Biochemist: The target is a bacterial DUF4145 domain-containing protein: IEKPNEDLNEEIKSIYLEAAKIVTDSPKGATALLRLALQKLMIQIGKNGKDINKDIGELVKEGLSPKVQQSLDLLRVVGNHAVHPGQIDFDDDENIALNLFKILNYIAEELITKPKEINSLYESIIPEETKKHIKERDKK

The starting design is a 73-residue minibinder: SVEELRAIVRRFKQIVRDAEAEYREALEDVEEAEEEGDEEELAEAESAVANLRQNLAIYRDGLQDFEERLARQ

Predicted structure:
């Protein structure tokens, strides 16, 4: 299991690592913790967190990529019996939980890490005069 | 170990209690929106109730799984 994305806040990292410790013993428990981590991630990026579906909708309006939107929706609906009605599948539960670690890190990479890296490059490379011209171009 | 399993069960019980409190608060928001007659506020409050109910069900499933594991020790 990969390490949690370093840009996740400490609360989310703690939840992630706890889920990693238990995932083999309780895939459902790990899934529950990772769902909680998603709620906290929405809060970290400035969303409400109480209605993740609404939070995703706001991100889509802000230009969220379809793959990130699909990843968020997958994490949001996991644990719902609609995926495999009437079927008990312990191997699927563990595989689902293991993939949620990757999905959470992917979401953090796309929503926090990459924008942070681009902003850092922009601030270090783009001259102040050029920044002023860009701001004038993009007004309104 | 049994001690680790007990600690995990305690943590899940707290997660469920916190989710239940959030759910109760969301139900109160629905009642307030109904009394005020604010249709937009009511729709938002009902959406939050639906999401929190789903979260609560997921957290309860996780708790139940760990409680069953503890019972087999």
């Amino acid at each position: 299991i990969e390490k949690p994305n370093e840009d996740l806040n400490e609360e989310i990292k703690s939840i992630y690592l706890e889920a990693a410790k238990i995932v083999t013993d309780s895939p459902k428990g790990a899934t529950a913790l990772l769902r909680l981590a998603l709620q906290k991630l929405m809060i970290q990026i400035g969303k409400n967190g109480k209605d993740i579906n609404k939070d995703i909708g706001e991100l889509v309006k802000e230009g969220l990529s379809p793959k990130v939107q699909q990843s968020l929706d997958l994490l949001r609906v996991v644990g719902n019996h609609a995926v495999h009605p009437g079927q008990i599948d312990f191997d699927d539960d563990e595989n689902i939980a293991l993939n949620l670690f990757k999905i959470l890190n992917y979401i953090a990479e796309e929503l926090i890490t990459k924008p942070k890296e681009i902003n850092s490059l922009y601030e270090s490379i783009i001259p102040e005069e050029t920044k002023k011209h860009i701001k004038e171009r993009d007004k309104k | 170990s049994v001690e680790e399993l007990r600690a995990i069960v305690r943590r899940f019980k707290q997660i469920v209690r916190d989710a239940e409190a959030e759910y109760r608060e969301a139900l109160e928001d629905v009642e307030e929106a109904e009394e005020e007659g604010d249709e937009e506020e009511l729709a938002e409050a009902e959406s939050a109730v639906a999401n929190l109910r789903q979260n609560l069900a997921i957290y309860r499933d996780g708790l139940q799984d760990f409680e069953e594991r503890l019972a087999r020790q």

How does it sit?

Structural biologist: Every structure and binding change here is computed, not measured. On the binder's first helix, I8, F12 and I15 cover a largely nonpolar target surface formed by I22, G29, A32, L33 and L36, while R11 pairs with target E18. Its second helix adds I58, Y59 and F66 to that surface, flanked by polar contacts with target D25, S26, R35, K50, D51 and K54. Each round modifies the running best, and only improvements carry forward.

Biochemist: Assume Q54E and D61G are introduced. Is binding predicted to drop?

Structural biologist: No, it's predicted to rise, and both mutations stay. On the second helix, Q54 only grazes target R35 and N80, whereas E54 hydrogen-bonds to N80, and its charge may suit the nearby arginine. Position 61 has no lasting contact either way. Binder E22 also gains a hydrogen bond to target Q39. Neither mutation can take sole credit.

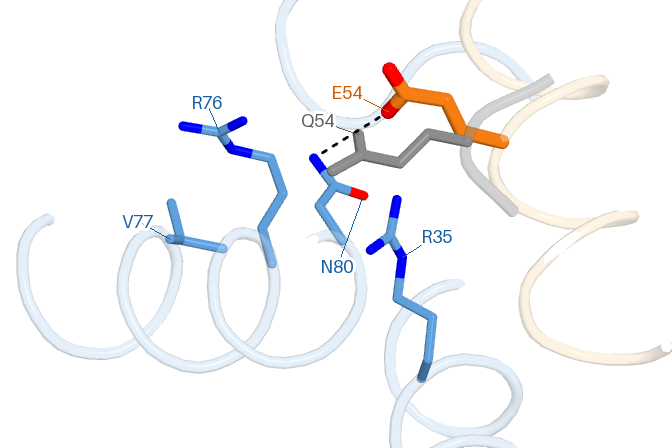
Q54E near target R35 and N80, with the old side chain gray, the new one orange and target residues blue. Dashes in these pictures mark polar contacts in a single prediction; a bond that most other predictions lack is treated as absent in the text.

Biochemist: Do R11M, F12L, N55E and Y59L make this a better binder?

Structural biologist: No, a far worse one by prediction. The model cannot place it reliably, so its contacts are unknown. The mutations remove the salt bridge to target E18 and two aromatic rings, and replace the asparagine bonded to target R35. Any could matter.

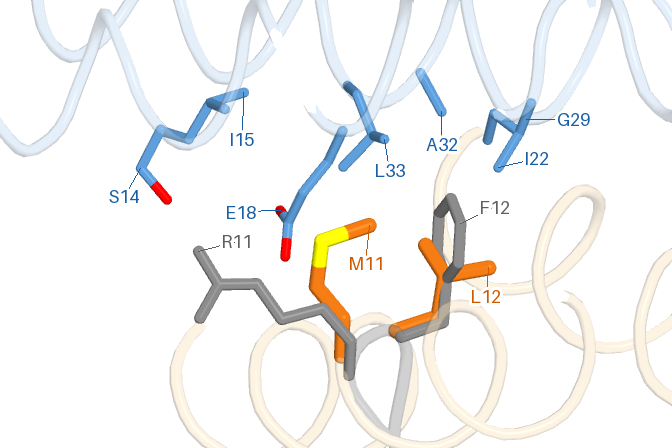
R11M and F12L, overlaid on the earlier pose, near target E18, G29, A32 and L33.

Biochemist: Is the R11V, F12H, A48E, Y59M variant a weaker or stronger partner?

Structural biologist: Weaker, the model suggests. V11 loses the salt bridge to target E18, and the more polar H12 keeps L33 but leaves G29 and A32. M59 lies against target A32 and L36 but loses tyrosine's hydrogen bond to Q39, while E48 makes only glancing contact.

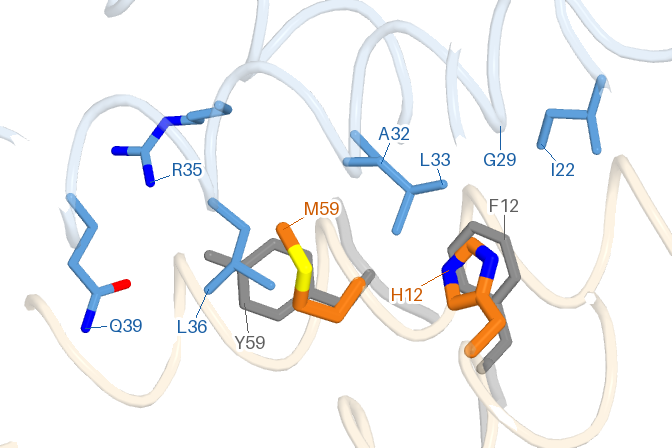
Y59M and F12H beside target A32, L33, L36 and Q39.

Biochemist: Suppose we introduce A48G, N51Q, L52G and E54D. Does predicted binding drop?

Structural biologist: Yes, it drops. The longer Q51 loses asparagine's hydrogen bond to the backbone of target K50, and G52 gives up leucine's contact with that lysine. D54 still bonds to target N80. The new glycines may also loosen the second helix.

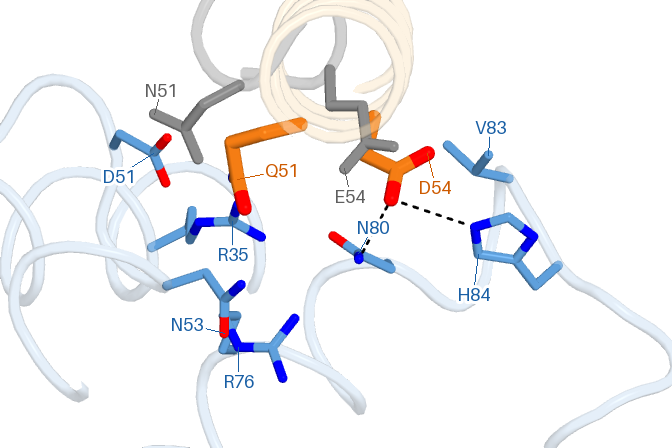
N51Q and E54D near target R35, D51 and N80.

Biochemist: Does N51K alone improve the binder?

Structural biologist: No, it's predicted to be far worse, with no dependable placement. Binder N51 nestles against the target's K50 and D51 loop and bonds to its backbone. I infer that a short amide fits there, whereas lysine is too long and brings positive charge near target K50 and R35.

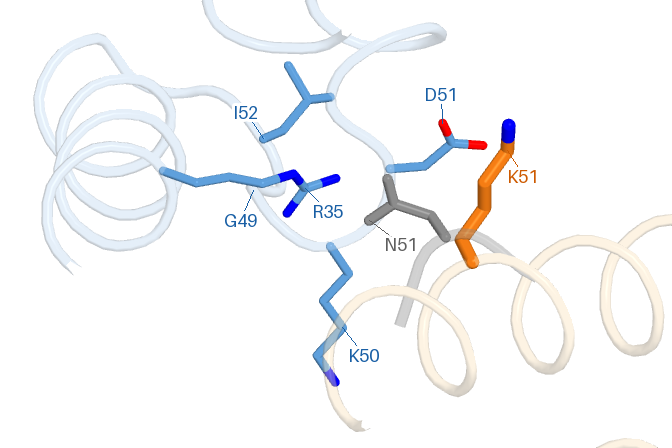
N51K beside target R35, K50 and D51.

Biochemist: Is the F12N, E22D, N55I, F66K variant weaker or stronger?

Structural biologist: Much weaker, according to the model, which finds no convincing arrangement. Polar side chains replace the rings covering target G29, A32, L33 and I22. I55 cannot make a side-chain hydrogen bond to target R35, and D22 has less reach toward Q39. The causes can't be separated.

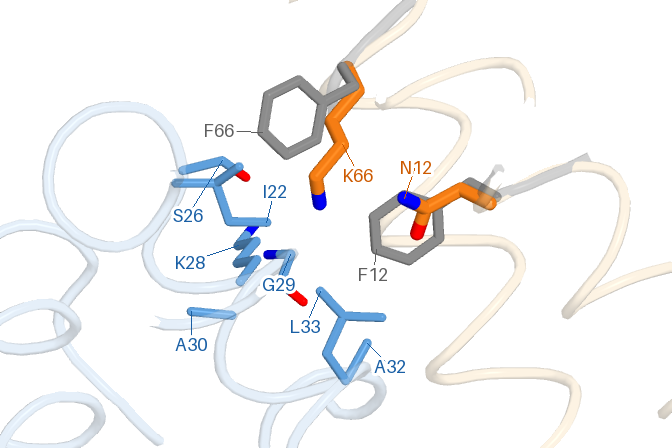
F12N and F66K, superimposed on the earlier pose, near target I22, S26, G29 and L33.

Biochemist: With N51E and D65Y, is binding predicted to fall?

Structural biologist: Yes, sharply, and the binding geometry becomes uncertain. Glutamate's side chain cannot donate a hydrogen bond to the target's K50 backbone, and it may repel target D51. But tyrosine also replaces the aspartate bonded to target S26, so either could be responsible.

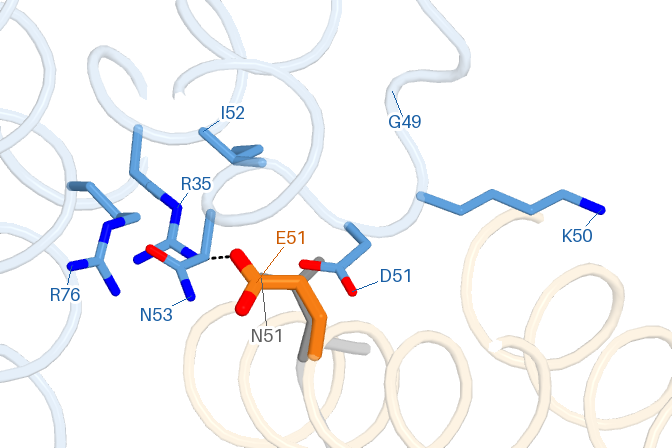
N51E near target R35, K50 and D51.

Biochemist: Does R69K make it a better binder?

Structural biologist: Yes, a far better one in the prediction, and it joins the running best. Near the end of the second helix, lysine keeps arginine's positive charge and its hydrogen bond to the backbone of target D25, while resting less against D25 and S26. Those contacts don't explain so large a gain.

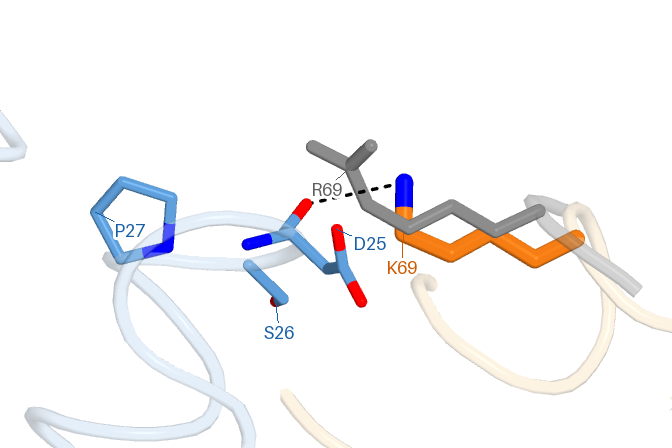
R69K beside target D25, S26 and P27.

Biochemist: Is the E44K, E54V variant a weaker or stronger partner?

Structural biologist: Weaker, by prediction. In the running best, binder E44 forms a salt bridge with target K54, and binder E54 now forms one with target R35. Both disappear, and V54 touches target N80 without hydrogen-bonding. These basic target residues seem to prefer acidic partners.

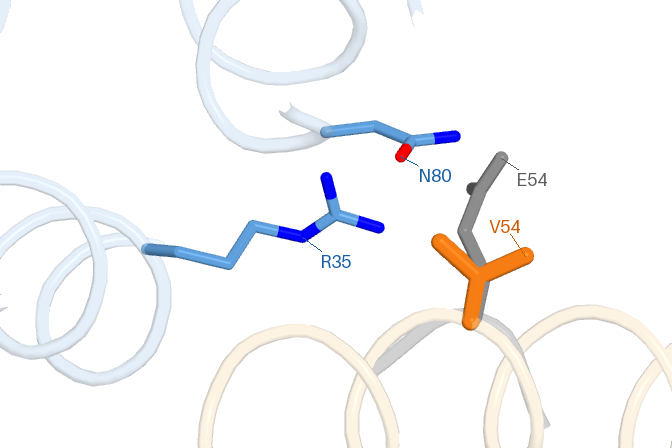
E54V beside target R35 and N80.

Biochemist: Assume F12E goes in. Is binding predicted to drop?

Structural biologist: Yes, steeply. Glutamate still meets target L33 but loses G29, and a new salt bridge from binder E4 to target K21 doesn't compensate. Glycine's lack of a side chain leaves room for a flat ring, and burying a charge there is probably costly.

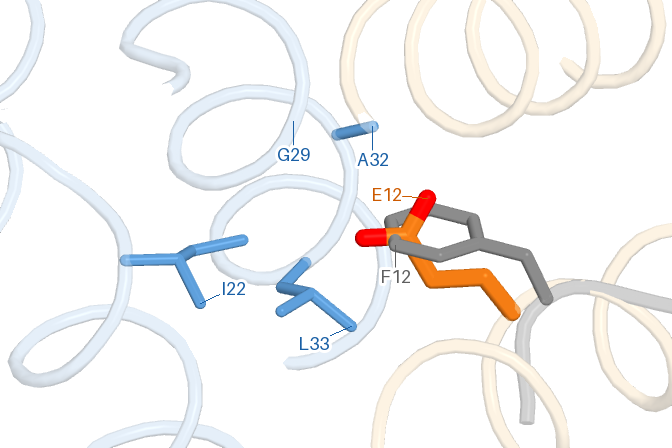
F12E facing target I22, G29, A32 and L33.

Biochemist: Do F12M and G62R give a better binder?

Structural biologist: No, the prediction is far worse, without a trustworthy complex. Methionine is hydrophobic but lacks the ring's flat face. Binder G62 skims target K28 and G29, where arginine could crowd the interface and repel the lysine. Either might be to blame.

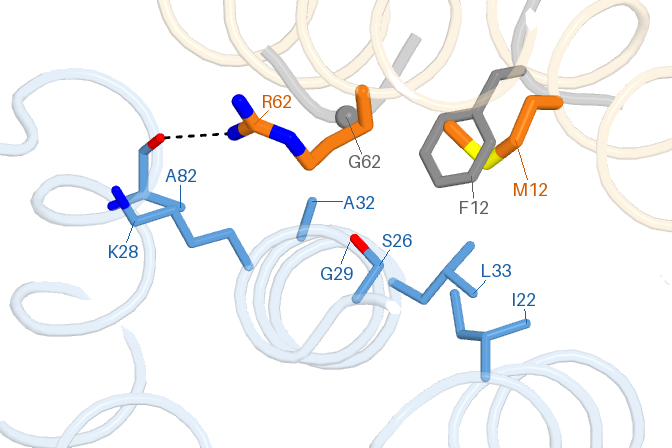
G62R and F12M near target K28, G29, A32 and L33.

Biochemist: Is the E22L, E54D, I58M, Y59W variant weaker or stronger?

Structural biologist: Far weaker in the model, and its position is unresolved. Both residues that hydrogen-bond to target Q39 are replaced, and the acid facing R35 is shortened. Binder I58 fits among target A32, R35, G79 and N80, so reshaping it while enlarging its neighbor may disrupt the central packing.

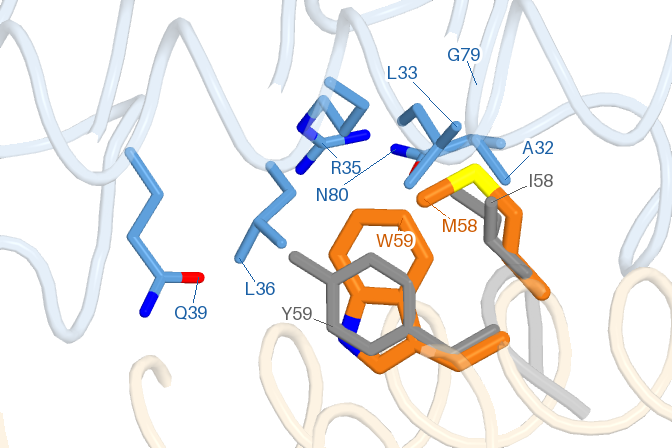
I58M and Y59W near target A32, R35, L36, Q39 and N80.

Biochemist: If S47K and L52F are introduced, does predicted binding fall?

Structural biologist: Yes, a long way. F52 lies against target K50 as leucine does, but K47 loses serine's hydrogen bond to target D51 and finds no partner, despite their opposite charges. Binder E22 also loses its bond to Q39. Geometry may matter more than charge at this loop.

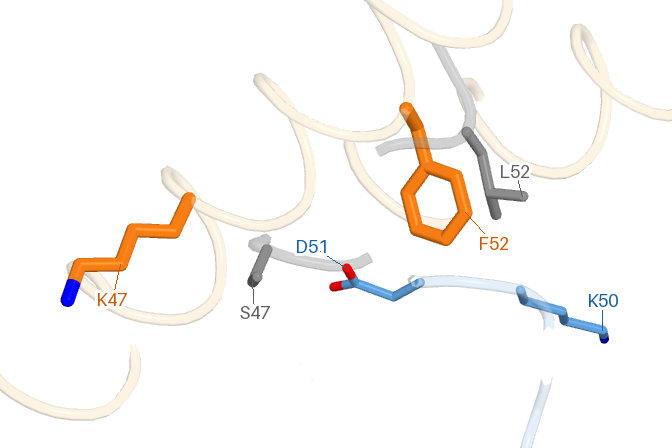
L52F and S47K beside target K50 and D51.

Biochemist: Do A48L, L52Y, E54P and F66Y improve the binder?

Structural biologist: No, it's modelled as far worse. L48 gains contact with target K50 and D51, and the tyrosines keep their predecessors' contacts. But P54 loses the bonds to target R35 and N80, and binder E25 loses its salt bridge to K50. Proline, which distorts helices, is a plausible culprit, though it isn't isolated.

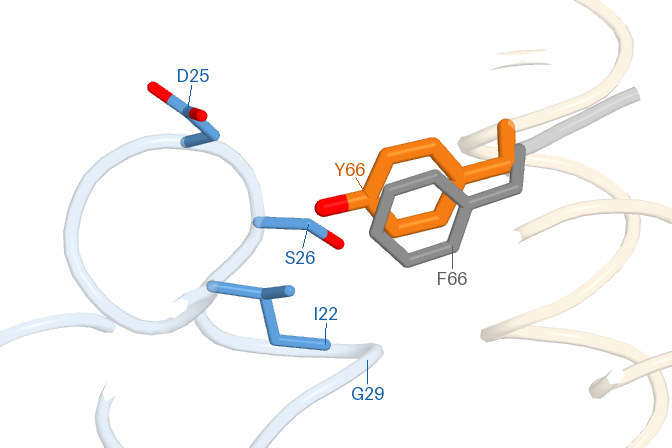
F66Y near target I22, D25, S26 and G29.

Biochemist: Is the N55T variant a weaker or stronger partner?

Structural biologist: Apparently neither: the prediction is about level, so N55 stays. Threonine preserves the hydrogen bond to target R35, although binder L52 and I58 lose some packing. Either small polar side chain seems adequate here.

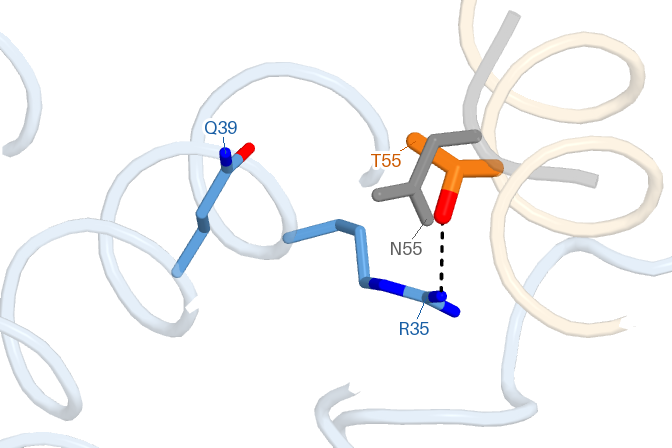
N55T beside target R35 and Q39.

Biochemist: Assume R11A, E22Q, A48V and V49A are introduced. Is binding predicted to drop?

Structural biologist: Yes, heavily. A11 loses both the packing and the salt bridge with target E18, the clearest change. Q22 still bonds to target Q39, V48 only brushes the K50 loop, and position 49 stays clear of the target.

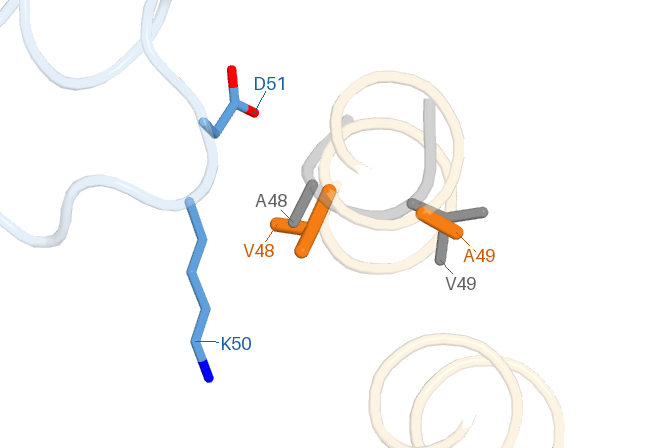
A48V and V49A near target K50 and D51.

Biochemist: Do I8G and A21G make a better binder?

Structural biologist: No, a worse one by prediction. G8 loses a faint contact with target I22, position 21 touches nothing consistently, and binder E4 comes close to the similarly charged target D25. The glycines may also destabilize the first helix.

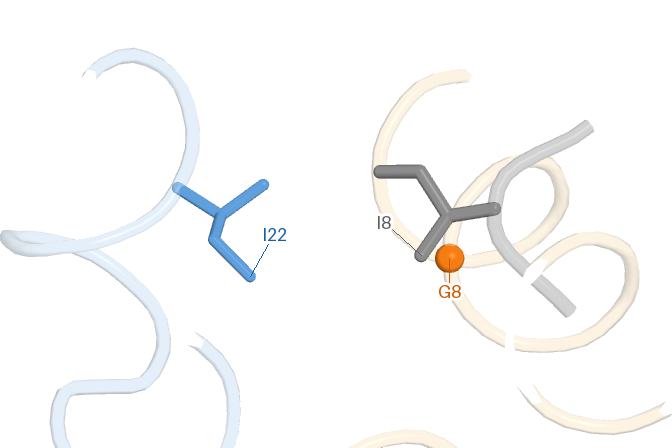
I8G beside target I22.

Biochemist: Is the F12Y, E25D, E54N, D65Q variant weaker or stronger?

Structural biologist: Much weaker, the model indicates, with no reliable docking. Tyrosine adds a hydroxyl where phenylalanine meets target G29 and L33. The other mutations shorten or neutralize the acids facing target K50, R35 and S26, so the ring can't be singled out.

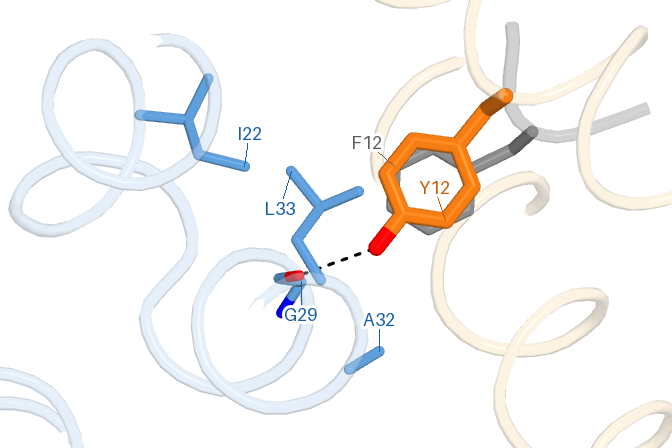
F12Y near target I22, G29, A32 and L33.

Biochemist: With I8A, R11L, A48V and F66V, is binding predicted to drop?

Structural biologist: No, it's predicted to rise, and all four stay. L11 gives up the salt bridge but rests against target E18 and L33. A8 settles onto target I22 and V48 onto K50, while V66 only skims I22, S26 and G29. Binder S1 gains a backbone hydrogen bond with target D25, though binder E22 and E25 lose their polar links. The smaller residues at 8 and 66 may let the first helix sit closer, but no mutation is isolated, and A48V also appears in a much poorer variant.

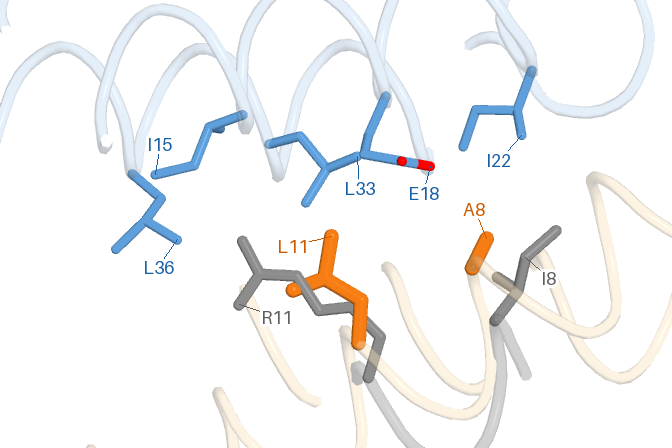
R11L and I8A near target E18, I22 and L33.

Biochemist: Which design is best overall?

Structural biologist: That one, carrying I8A, R11L, A48V, Q54E, D61G, F66V and R69K: SVEELRAAVRLFKQIVRDAEAEYREALEDVEEAEEEGDEEELAEAESVVANLRENLAIYRGGLQDVEEKLARQ

Its modelled interface is confident, and it is predicted to bind far better than the start.

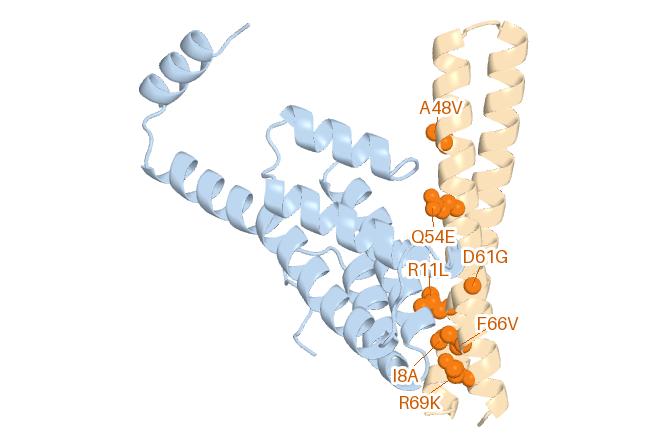
The final complex, with the target pale blue, the binder pale orange and side chains that differ from the start as orange spheres.

Biochemist: So what does this target want?

Structural biologist: The predictions favor a hydrophobic center: binder F12 over target G29, A32 and L33, supported by I15, I58 and Y59, whose hydroxyl reaches target Q39. Every variant replacing F12 fares worse, though only glutamate is tried alone. Leucine at 11 works in combination with alanine at 8 and valines at 48 and 66.

Around that center, they favor precisely sized polar side chains: binder S47 and N51 at the target's K50 and D51 loop, asparagine or threonine at 55 for target R35, glutamates at 44 and 54 facing target K54 and N80, and D65 for target S26. Lysine rather than arginine at 69 gives the clearest single predicted gain.

They argue against negative charge at 12 and longer side chains at 51. Less certainly, they disfavor losing the acids at 44 and 54, bulk at 62, and proline or glycine in place of helical residues that touch the target.